Our target is a carrier domain-containing protein from a Planctomycetota bacterium: MSQAIPDVVYAALAAQLGIPAADLVRRQDDGLDRLGLDSHGLMRVLLDVERALGLPSLDLDDAALESPATLVAGVAAVARGP

Our starting binder is an antibody Fv: VH: QVQLQESGPGLVKPSETLSLTCTVSGGSVTSIRYDWGWIRQPPGKGLEWIGSIFYRRMTNYNPSLKSRVTISVDTSKNQFSLKMNSMTAADTAVYYCAREEYLSYDSDDGRTPFAFTYWGQGTLVTVSS VL: QSALTQPPSVSGAPGQRVAISCTGSSANIGSGSGVHWYQQLPRTAPKLLIYGSNKRPSGVPDRFSGSQSGTSASLVITGLQPEDEADYFCQSQFDPNTGGVFGTGTKVTVL

Folding the sequences together gives this model.
């Protein structure tokens, strides 16, 4: 669990969106749909993050799925769980 | 194990709004592993995808229907729903709810198979003038 | 949104082999997209039979097989049985307008 969670999340988003991670960090408050992420893309992002962090499953609040920044925060909260 | 059951009216008057609900048992509508879709089939004809919703918020709609379709999730009841405005005789069909699943994780191009693995029984909706 | 083209019907005697074609375009099947096949028995919901062009879900007999080449896909049924009498639909998993386009359907008749 010493992997940097923001790095994992931004790498997964960048892979699906074809947008460099640095640009996504600058746009971290943009809605995921505004960035061009559809439901299949979001599903792949979440599964990639789950795999990369070794989590049994992600259980994210609705608010976590709004933007890159909220996704990072939501994943971080789940990863700290116990 | 997972079961889907459509419910709603079988008869709708022209110009009115269709409202259907799919109740999911044996699984969660909020799972990150599935999309939840609506597909219809006019009598004696083929299948038409209406739209899908992922995790109660990300929707995708058939462009030919998008202007009059809304799909939503009720997590407390483990249900997802279809509303379709301005119904006409051409909308008479069997309406199915279905779970779409990510079946292969090894795709390298974003075209990984998403297939409808579980379907409801379907409900006939007739639009009668 | 063009449907994928299938023959309207095919038939065979019990024990025989039948094949169902599914013809698309460079924009869907020809782009390398996987093709799914669904079986629809009379008055029932479709059931996934083949996914990703050639993979069988658990519980589907191995007499059902699929392949893809160029802009077309094929479903083959060997050892045809009376319970195989149904409508069969292909689906391309990629269509820029719908996320997937269905075929026109093929009725299989067992003689």
């Amino acid at each position: 669990m010493s992997q940097a969670i923001p790095d994992v999340v931004y790498a997964a988003l960048a892979a699906q969106l074809g947008i460099p991670a640095a640009d996504l960090v600058r746009r971290q408050d943009d809605g995921l749909d505004r960035l061009g992420l559809d439901s299949h893309g979001l599903m792949r992002v979440l599964l990639d993050v789950e795999r990369a962090l070794g989590l049994p499953s992600l259980d994210l609040d609705d608010a976590a799925l709004e933007s890159p920044a909220t996704l990072v925060a939501g994943v971080a909260a789940v990863a700290r769980g116990p | 194990q997972v079961q889907l059951q459509e419910s709603g009216p079988g008869l709708v008057k022209p110009s009115e709004t269709l409202s259907l609900t799919c109740t999911v048992s044996g699984g969660s509508v909020t799972s990150i592993r599935y999309d939840w879709g609506w597909i219809r089939q006019p009598p004696g004809k083929g299948l038409e995808w209406i739209g899908s919703i992922f995790y109660r918020r990300m929707t995708n709609y058939n462009p030919s229907l998008k202007s009059r379709v809304t799909i939503s999730v009720d997590t407390s009841k483990n249900q997802f729903s279809l509303k379709m405005n301005s119904m006409t005789a051409a909308d008479t069909a069997v309406y199915y709810c279905a779970r779409e699943e990510y079946l292969s994780y090894d795709s390298d191009d974003g075209r990984t198979p998403f297939a409808f693995t579980y379907w409801g029984q379907g409900t006939l909706v007739t639009v009668s003038s | 949104q063009s449907a994928l083209t299938q023959p309207p019907s095919v038939s065979g005697a019990p024990g025989q082999r039948v094949a169902i074609s599914c013809t698309g375009s460079s924009a869907n099947i020809g782009s390398g997209s996987g093709v799914h096949w669904y079986q629809q028995l009379p008055r029932t919901a479709p059931k996934l039979l083949i996914y990703g062009s050639n993979k069988r879900p658990s519980g589907v007999p191995d007499r059902f097989s699929g392949s893809q080449s160029g802009t077309s896909a094929s479903l083959v049924i060997t050892g045809l049985q009376p319970e195989d009498e149904a409508d069969y639909f292909c689906q391309s998993q990629f269509d820029p307008n719908t996320g997937g386009v269905f075929g026109t359907g093929t009725k299989v008749t067992v003689l």

The site is largely helical. The target offers a hydrophobic patch of L42, M43, L46 and L47, alongside S39, H40 and R44 and the acidic D38, E50, D62 and E66. Binder residues carry a VH or VL label, all others are the target's, and numbering is sequential along each chain.

The structures here are modeled, so take every effect on binding as a prediction, not a measurement. Each design is built on and compared with the best so far, which we call the template.

We begin with D to L at position 35 and T to R at position 112, both in VH. This variant is predicted to bind more avidly than the starting antibody. VH D35 hydrogen-bonds to S39 and H40, whereas leucine packs against both and reaches M43, which may suit the edge of a hydrophobic patch. VH 112 goes from grazing R44 to making a backbone hydrogen bond with it. We can't divide the credit, and both substitutions enter the template.

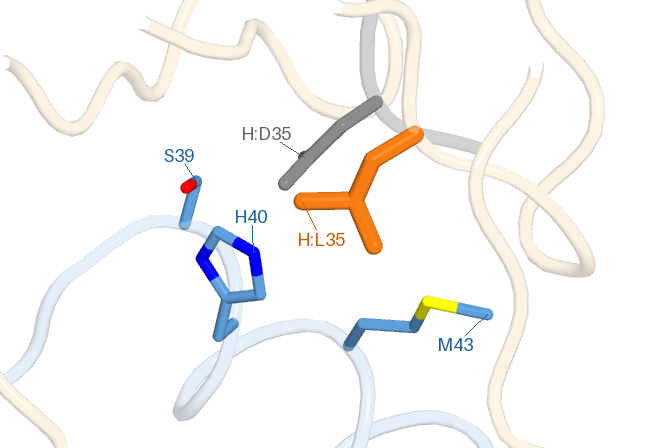
D to L at VH 35 with S39, H40 and M43, the old side chain gray, the new orange and the target blue. These views use one predicted model apiece and draw its polar contacts as dashes; some don't hold up in repeat predictions, and the text doesn't count them.

Next come R to N at position 57 and Y to K at position 102 of VH. With these in place, the antibody is predicted to bind worse. Lysine gains packing on M43, but asparagine gives up the salt bridge to D62, and neighboring VH R56 loses its own. Lost charge pairing may be the cost, though neither substitution is tested alone, and we keep neither.

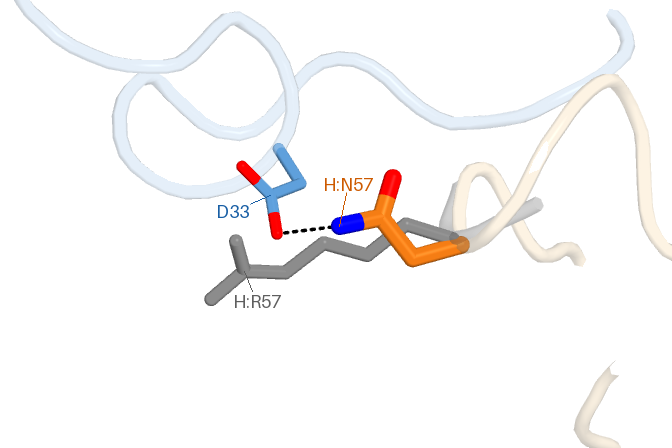
R to N at VH 57 near D33, with the old binder laid onto the new pose.

Now take G to N at position 110 of VH: predicted binding is flat against the template. Either residue only brushes R44, and new packing of VL F94 on H40 brings no evident benefit. We keep the glycine.

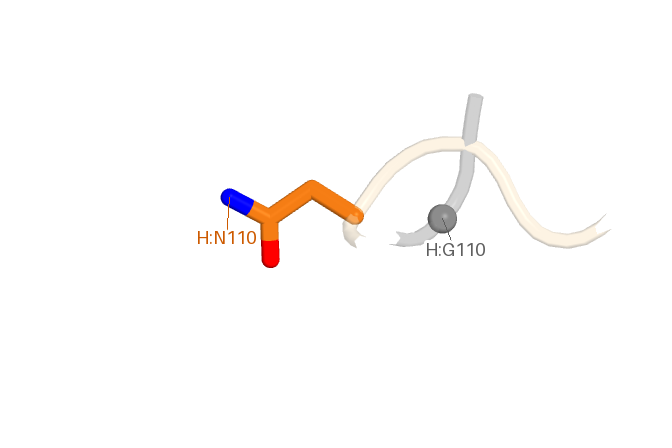
G to N at VH 110, with no target residue close enough to draw.

Applied to the template, I to T at position 32 of VH is predicted to favor binding. Isoleucine rests against L46 and E50, while threonine instead hydrogen-bonds to the backbone of L58. Satisfying that loop backbone seems to outweigh the lost packing, even as VH R57 stops packing on D62 and VH N60 loses a hydrogen bond to D38. Threonine goes forward.

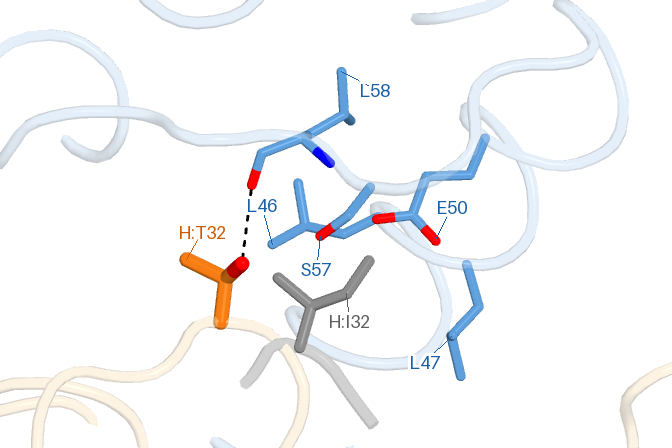
I to T at VH 32, with L46, E50 and L58.

If we introduce M to F at position 58 of VH, binding is expected to improve. Methionine lies against D33, D38, S39 and L42, and phenylalanine keeps all but D38. Nearby, VH R57 gains a hydrogen bond to the backbone of L65. A rigid ring may fit this surface better than a flexible chain, and it joins the template.

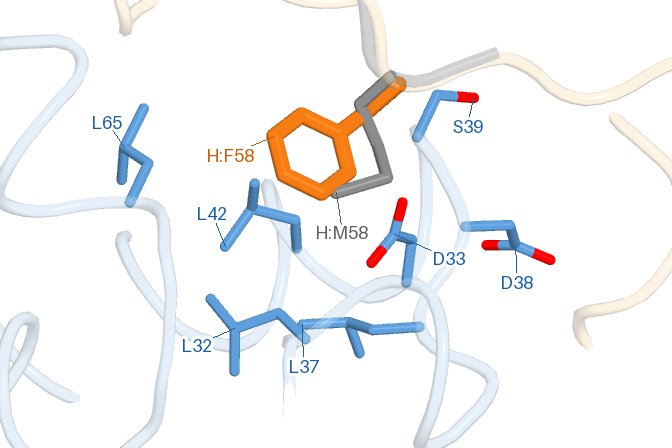
M to F at VH 58, with D33, D38, S39, L42 and L65.

The design with F to I at position 114 of VH is predicted to bind far less avidly than the template. Phenylalanine spans H40, M43 and R44, but isoleucine scarcely reaches H40. VH Y102 picks up packing on M43 and R44, while the VH R57 salt bridge to D62 and the VL Q93 hydrogen bond to R44 disappear. A shorter, branched side chain apparently can't replace the ring, so phenylalanine stays.

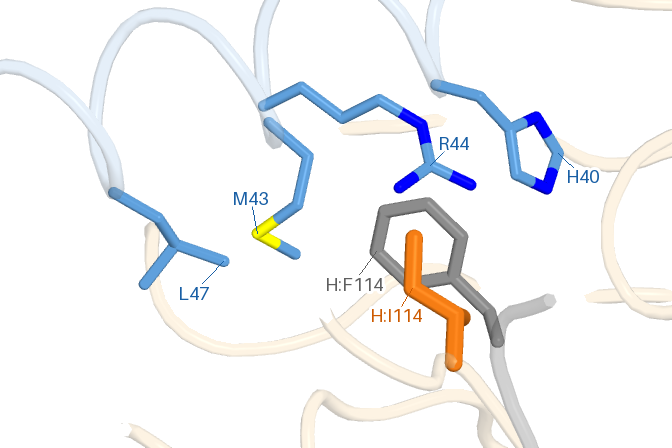
F to I at VH 114, with H40, M43, R44 and L47.

With S to V at position 52 and R to K at position 56 of VH, the antibody is expected to bind worse. Valine, like serine, only skims S39 and H40. Lysine forms a salt bridge with D62, but VH R57 loses its own, and VH T59 loses its backbone hydrogen bond with S39. The new ion pair may merely replace an existing one, and we keep neither substitution.

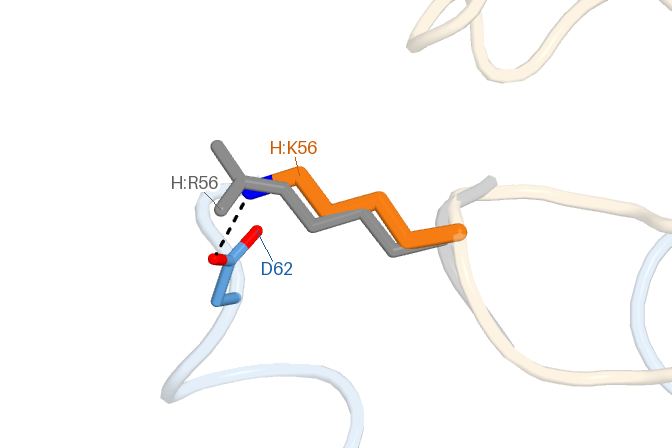
R to K at VH 56, with D62.

Consider R to G at position 33 with E to Y at position 100, both in VH: predicted binding is sharply down. Glycine gives up the salt bridge to E50, and tyrosine holds no steady contact where glutamate hydrogen-bonds to H40. VH T32 also lets go of the L58 backbone. This design alone can't tell us which loss matters most, and the template stands.

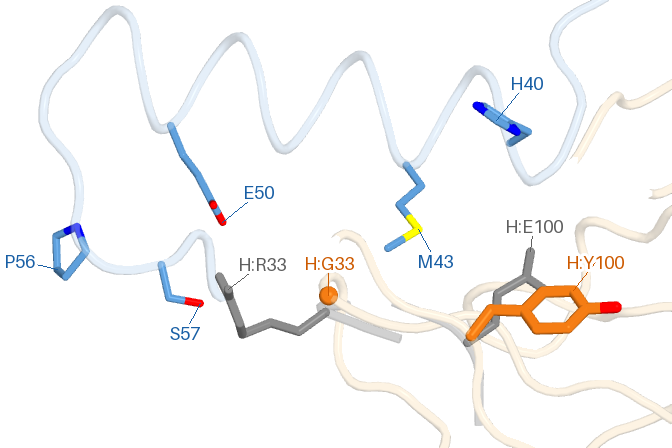
R to G at VH 33 and E to Y at VH 100, with H40, M43 and E50.

Applied to the template, N to S at position 60 of VH is computed to be binding-neutral. Asparagine packs against D38 and H40 and hydrogen-bonds to H40. Serine retains a bond to H40 and trades the packing for hydrogen bonds with S39. That looks like an even exchange, and asparagine remains.

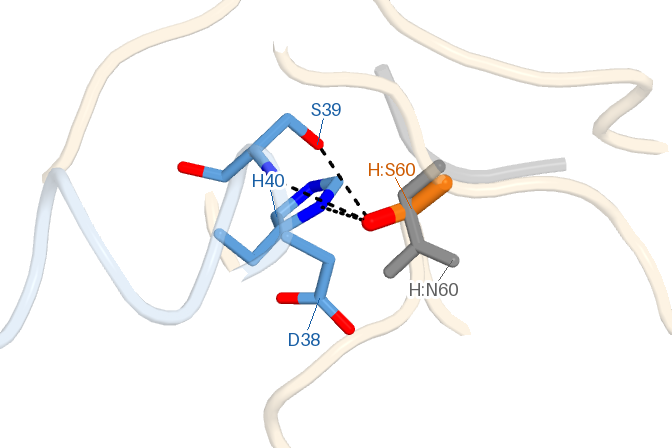
N to S at VH 60, with D38, S39 and H40.

If we introduce E to H at position 100 of VH, binding is expected to weaken greatly. Glutamate's hydrogen bond and packing with H40 vanish, and histidine finds no stable partner. VH L35 also comes away from H40, and VH T59 from S39. Here the substitution is isolated, suggesting that a carboxylate suits H40 much better than a ring does at this position. We keep glutamate.

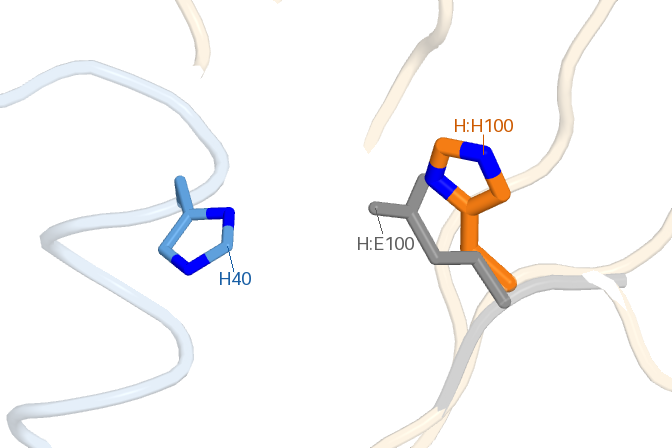
E to H at VH 100, with H40.

The next design pairs R to K at position 33 of VH with G to P at position 99 of VL, and is expected to bind about as well as the template. Lysine loses the E50 salt bridge, while proline settles against H40, which glycine only grazes. Either these effects cancel or both are small. Neither substitution goes forward.

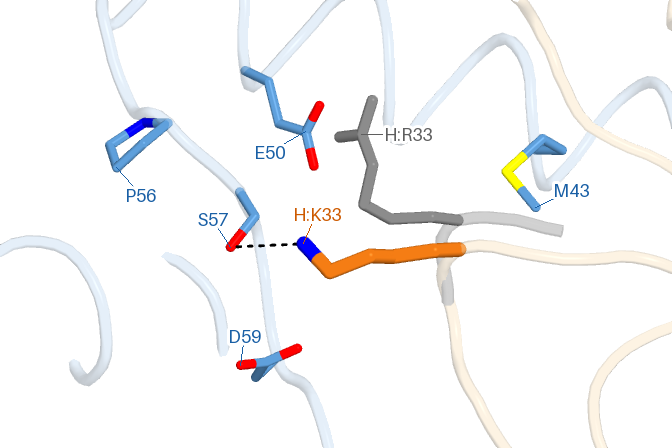
R to K at VH 33, with M43, E50 and S57.

With F to Y at position 114 of VH, the antibody is predicted to bind worse. Tyrosine still covers H40 and M43 and adds a hydrogen bond to the H40 backbone, but it no longer packs against R44. VH R112 loses its bond to R44 too, and VH R57 its salt bridge to D62. Accommodating the hydroxyl may shift the interface, and we leave it out.

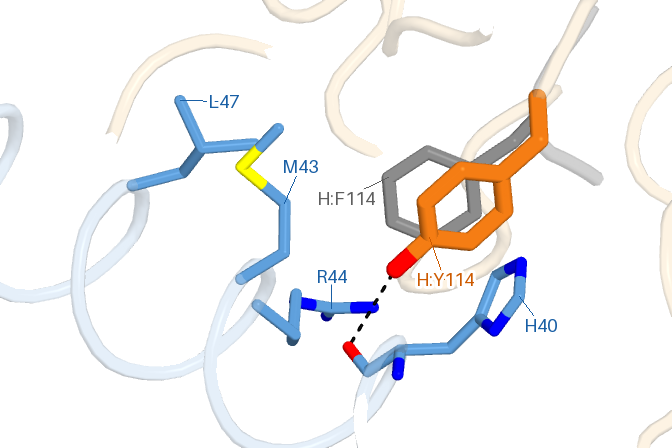
F to Y at VH 114, with H40, M43, R44 and L47.

Now F to L at position 114 of VH: predicted binding is far below the template's. Leucine holds H40 but loses M43 and R44, and those same VH R112 and VH R57 interactions go. Hydrophobicity alone seems insufficient without the broad, flat face of phenylalanine, which we retain.

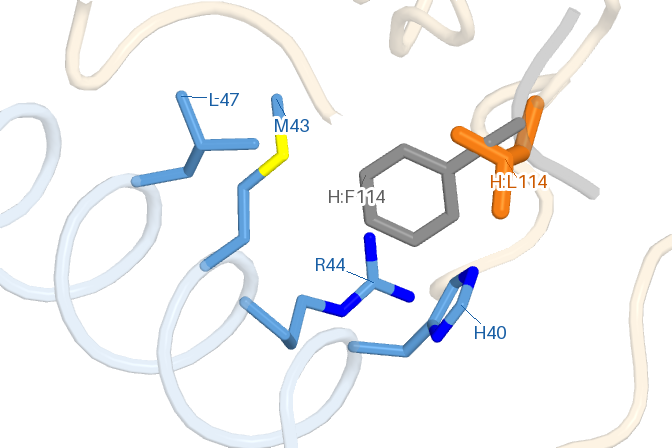
F to L at VH 114, with H40, M43, R44 and L47.

Applied to the template, R to G at position 56 of VH is predicted to be binding-neutral. This arginine has only a glancing contact with D62, and glycine has no steady contact, so there is presumably little to lose. The template is unchanged.

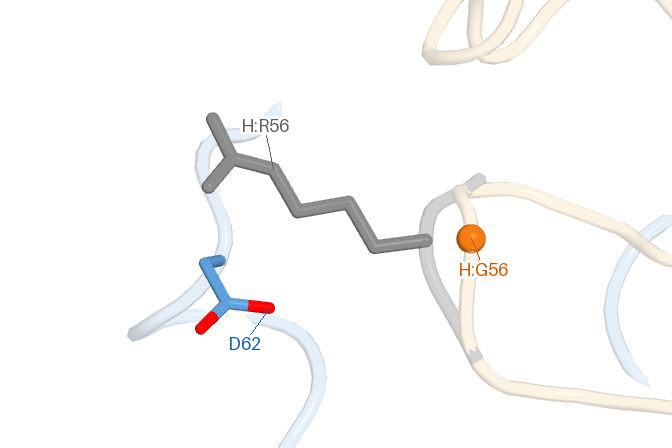
R to G at VH 56, with D62.

If we introduce N to W at position 60 of VH, binding is expected to weaken sharply. Tryptophan still lies against D38 and H40 but lacks the hydrogen bond to H40. The bonds from VH T59 to S39 and VL Q93 to R44 also go. Its bulk may disturb this polar corner, so we set it aside.

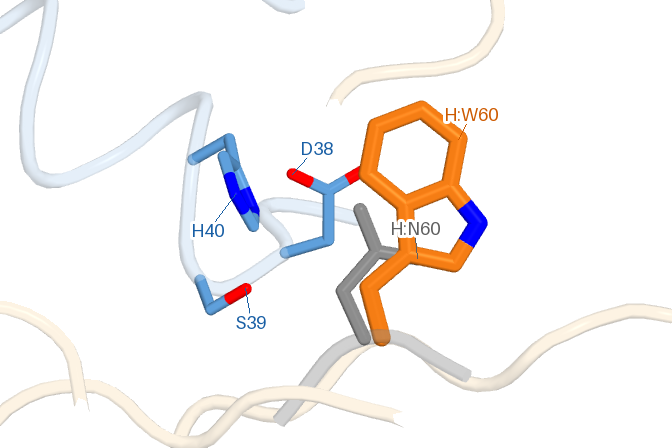
N to W at VH 60, with D38, S39 and H40.

The design with N to Q at position 60 of VH is predicted to bind about as well as the template. Glutamine preserves asparagine's contacts and adds hydrogen bonds to D38 and, through its backbone, S39. Those additions may only repay the cost of ordering a longer side chain and displacing water. Asparagine stays.

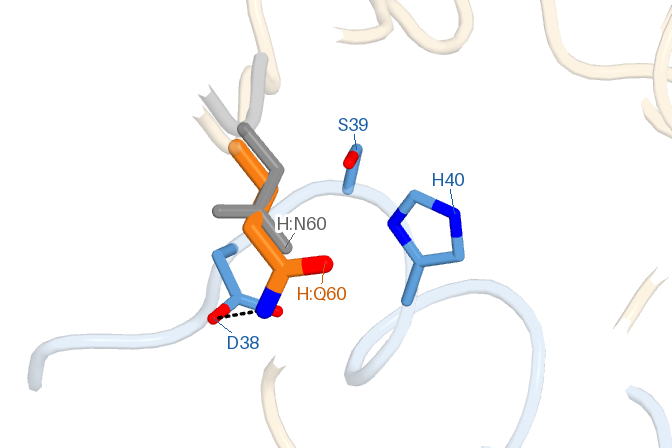
N to Q at VH 60, with D38, S39 and H40.

With Y to D at position 105 of VH and S to G at position 53 of VL, the antibody is expected to bind about the same. Neither position steadily touches the target, before or after. Elsewhere, VL gains backbone hydrogen bonds to H40 and R44 while VH loses some packing on H40, with no apparent net effect. We adopt neither.

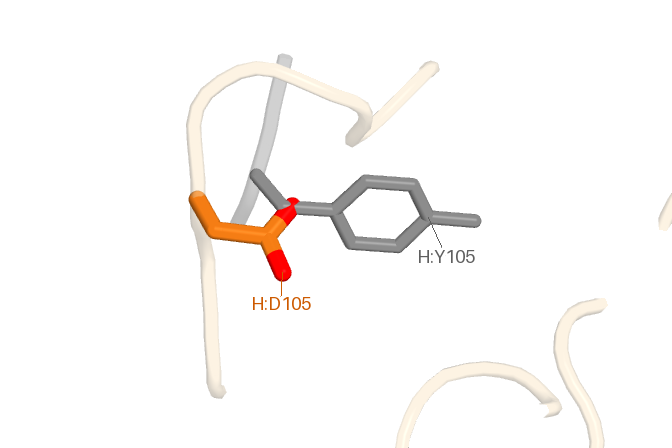
Y to D at VH 105, with no target residue close enough to draw.

Take R to K at position 33 with Y to D at position 105, both in VH: predicted binding is flat, and the template holds. Position 105 remains out of contact, and lysine again loses the E50 salt bridge. With no VL proline to compensate this time, that bridge looks dispensable.

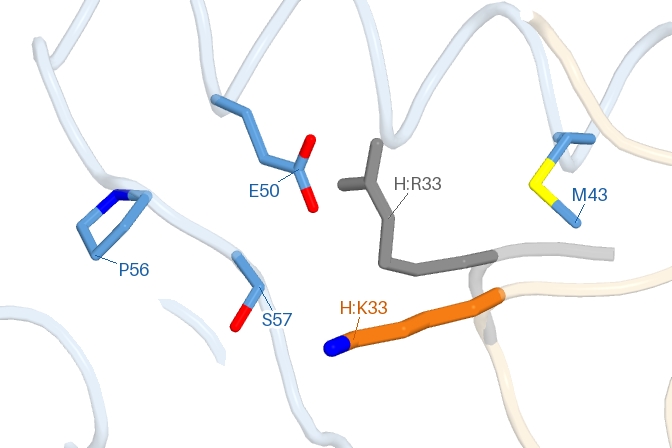
R to K at VH 33, with M43, E50, P56 and S57.

Our best design therefore carries four VH substitutions: I to T at position 32, D to L at 35, M to F at 58 and T to R at 112. It is predicted to bind far better than the start, with a confidently modeled interface, and here is its sequence: VH: QVQLQESGPGLVKPSETLSLTCTVSGGSVTSTRYLWGWIRQPPGKGLEWIGSIFYRRFTNYNPSLKSRVTISVDTSKNQFSLKMNSMTAADTAVYYCAREEYLSYDSDDGRRPFAFTYWGQGTLVTVSS VL: QSALTQPPSVSGAPGQRVAISCTGSSANIGSGSGVHWYQQLPRTAPKLLIYGSNKRPSGVPDRFSGSQSGTSASLVITGLQPEDEADYFCQSQFDPNTGGVFGTGTKVTVL

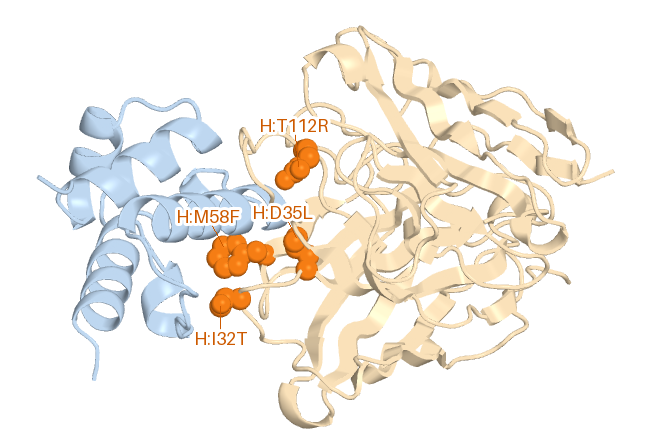
The final complex, with the target pale blue, the binder pale orange and side chains that differ from the start as orange spheres.

So what does this target want? The predictions favor an interface carried by VH and centered on H40 and M43, most clearly through phenylalanine at VH 114 and glutamate at VH 100. They favor threonine at VH 32 for the L58 backbone, phenylalanine at VH 58 against L42 and, as a pair, VH L35 and VH R112. VH 60 does best with a modest hydrogen-bonding side chain, whether asparagine, serine or glutamine. VH R57 appears useful opposite D62 and E66, though it is never varied alone, and VH F54 and VH Y55 supply aromatic packing whose importance is untested.

VH 33, 56, 105 and 110 each tolerate some change. What the predictions would have us avoid is isoleucine, leucine or tyrosine at VH 114, a ring in place of the glutamate at VH 100, and tryptophan's bulk at VH 60.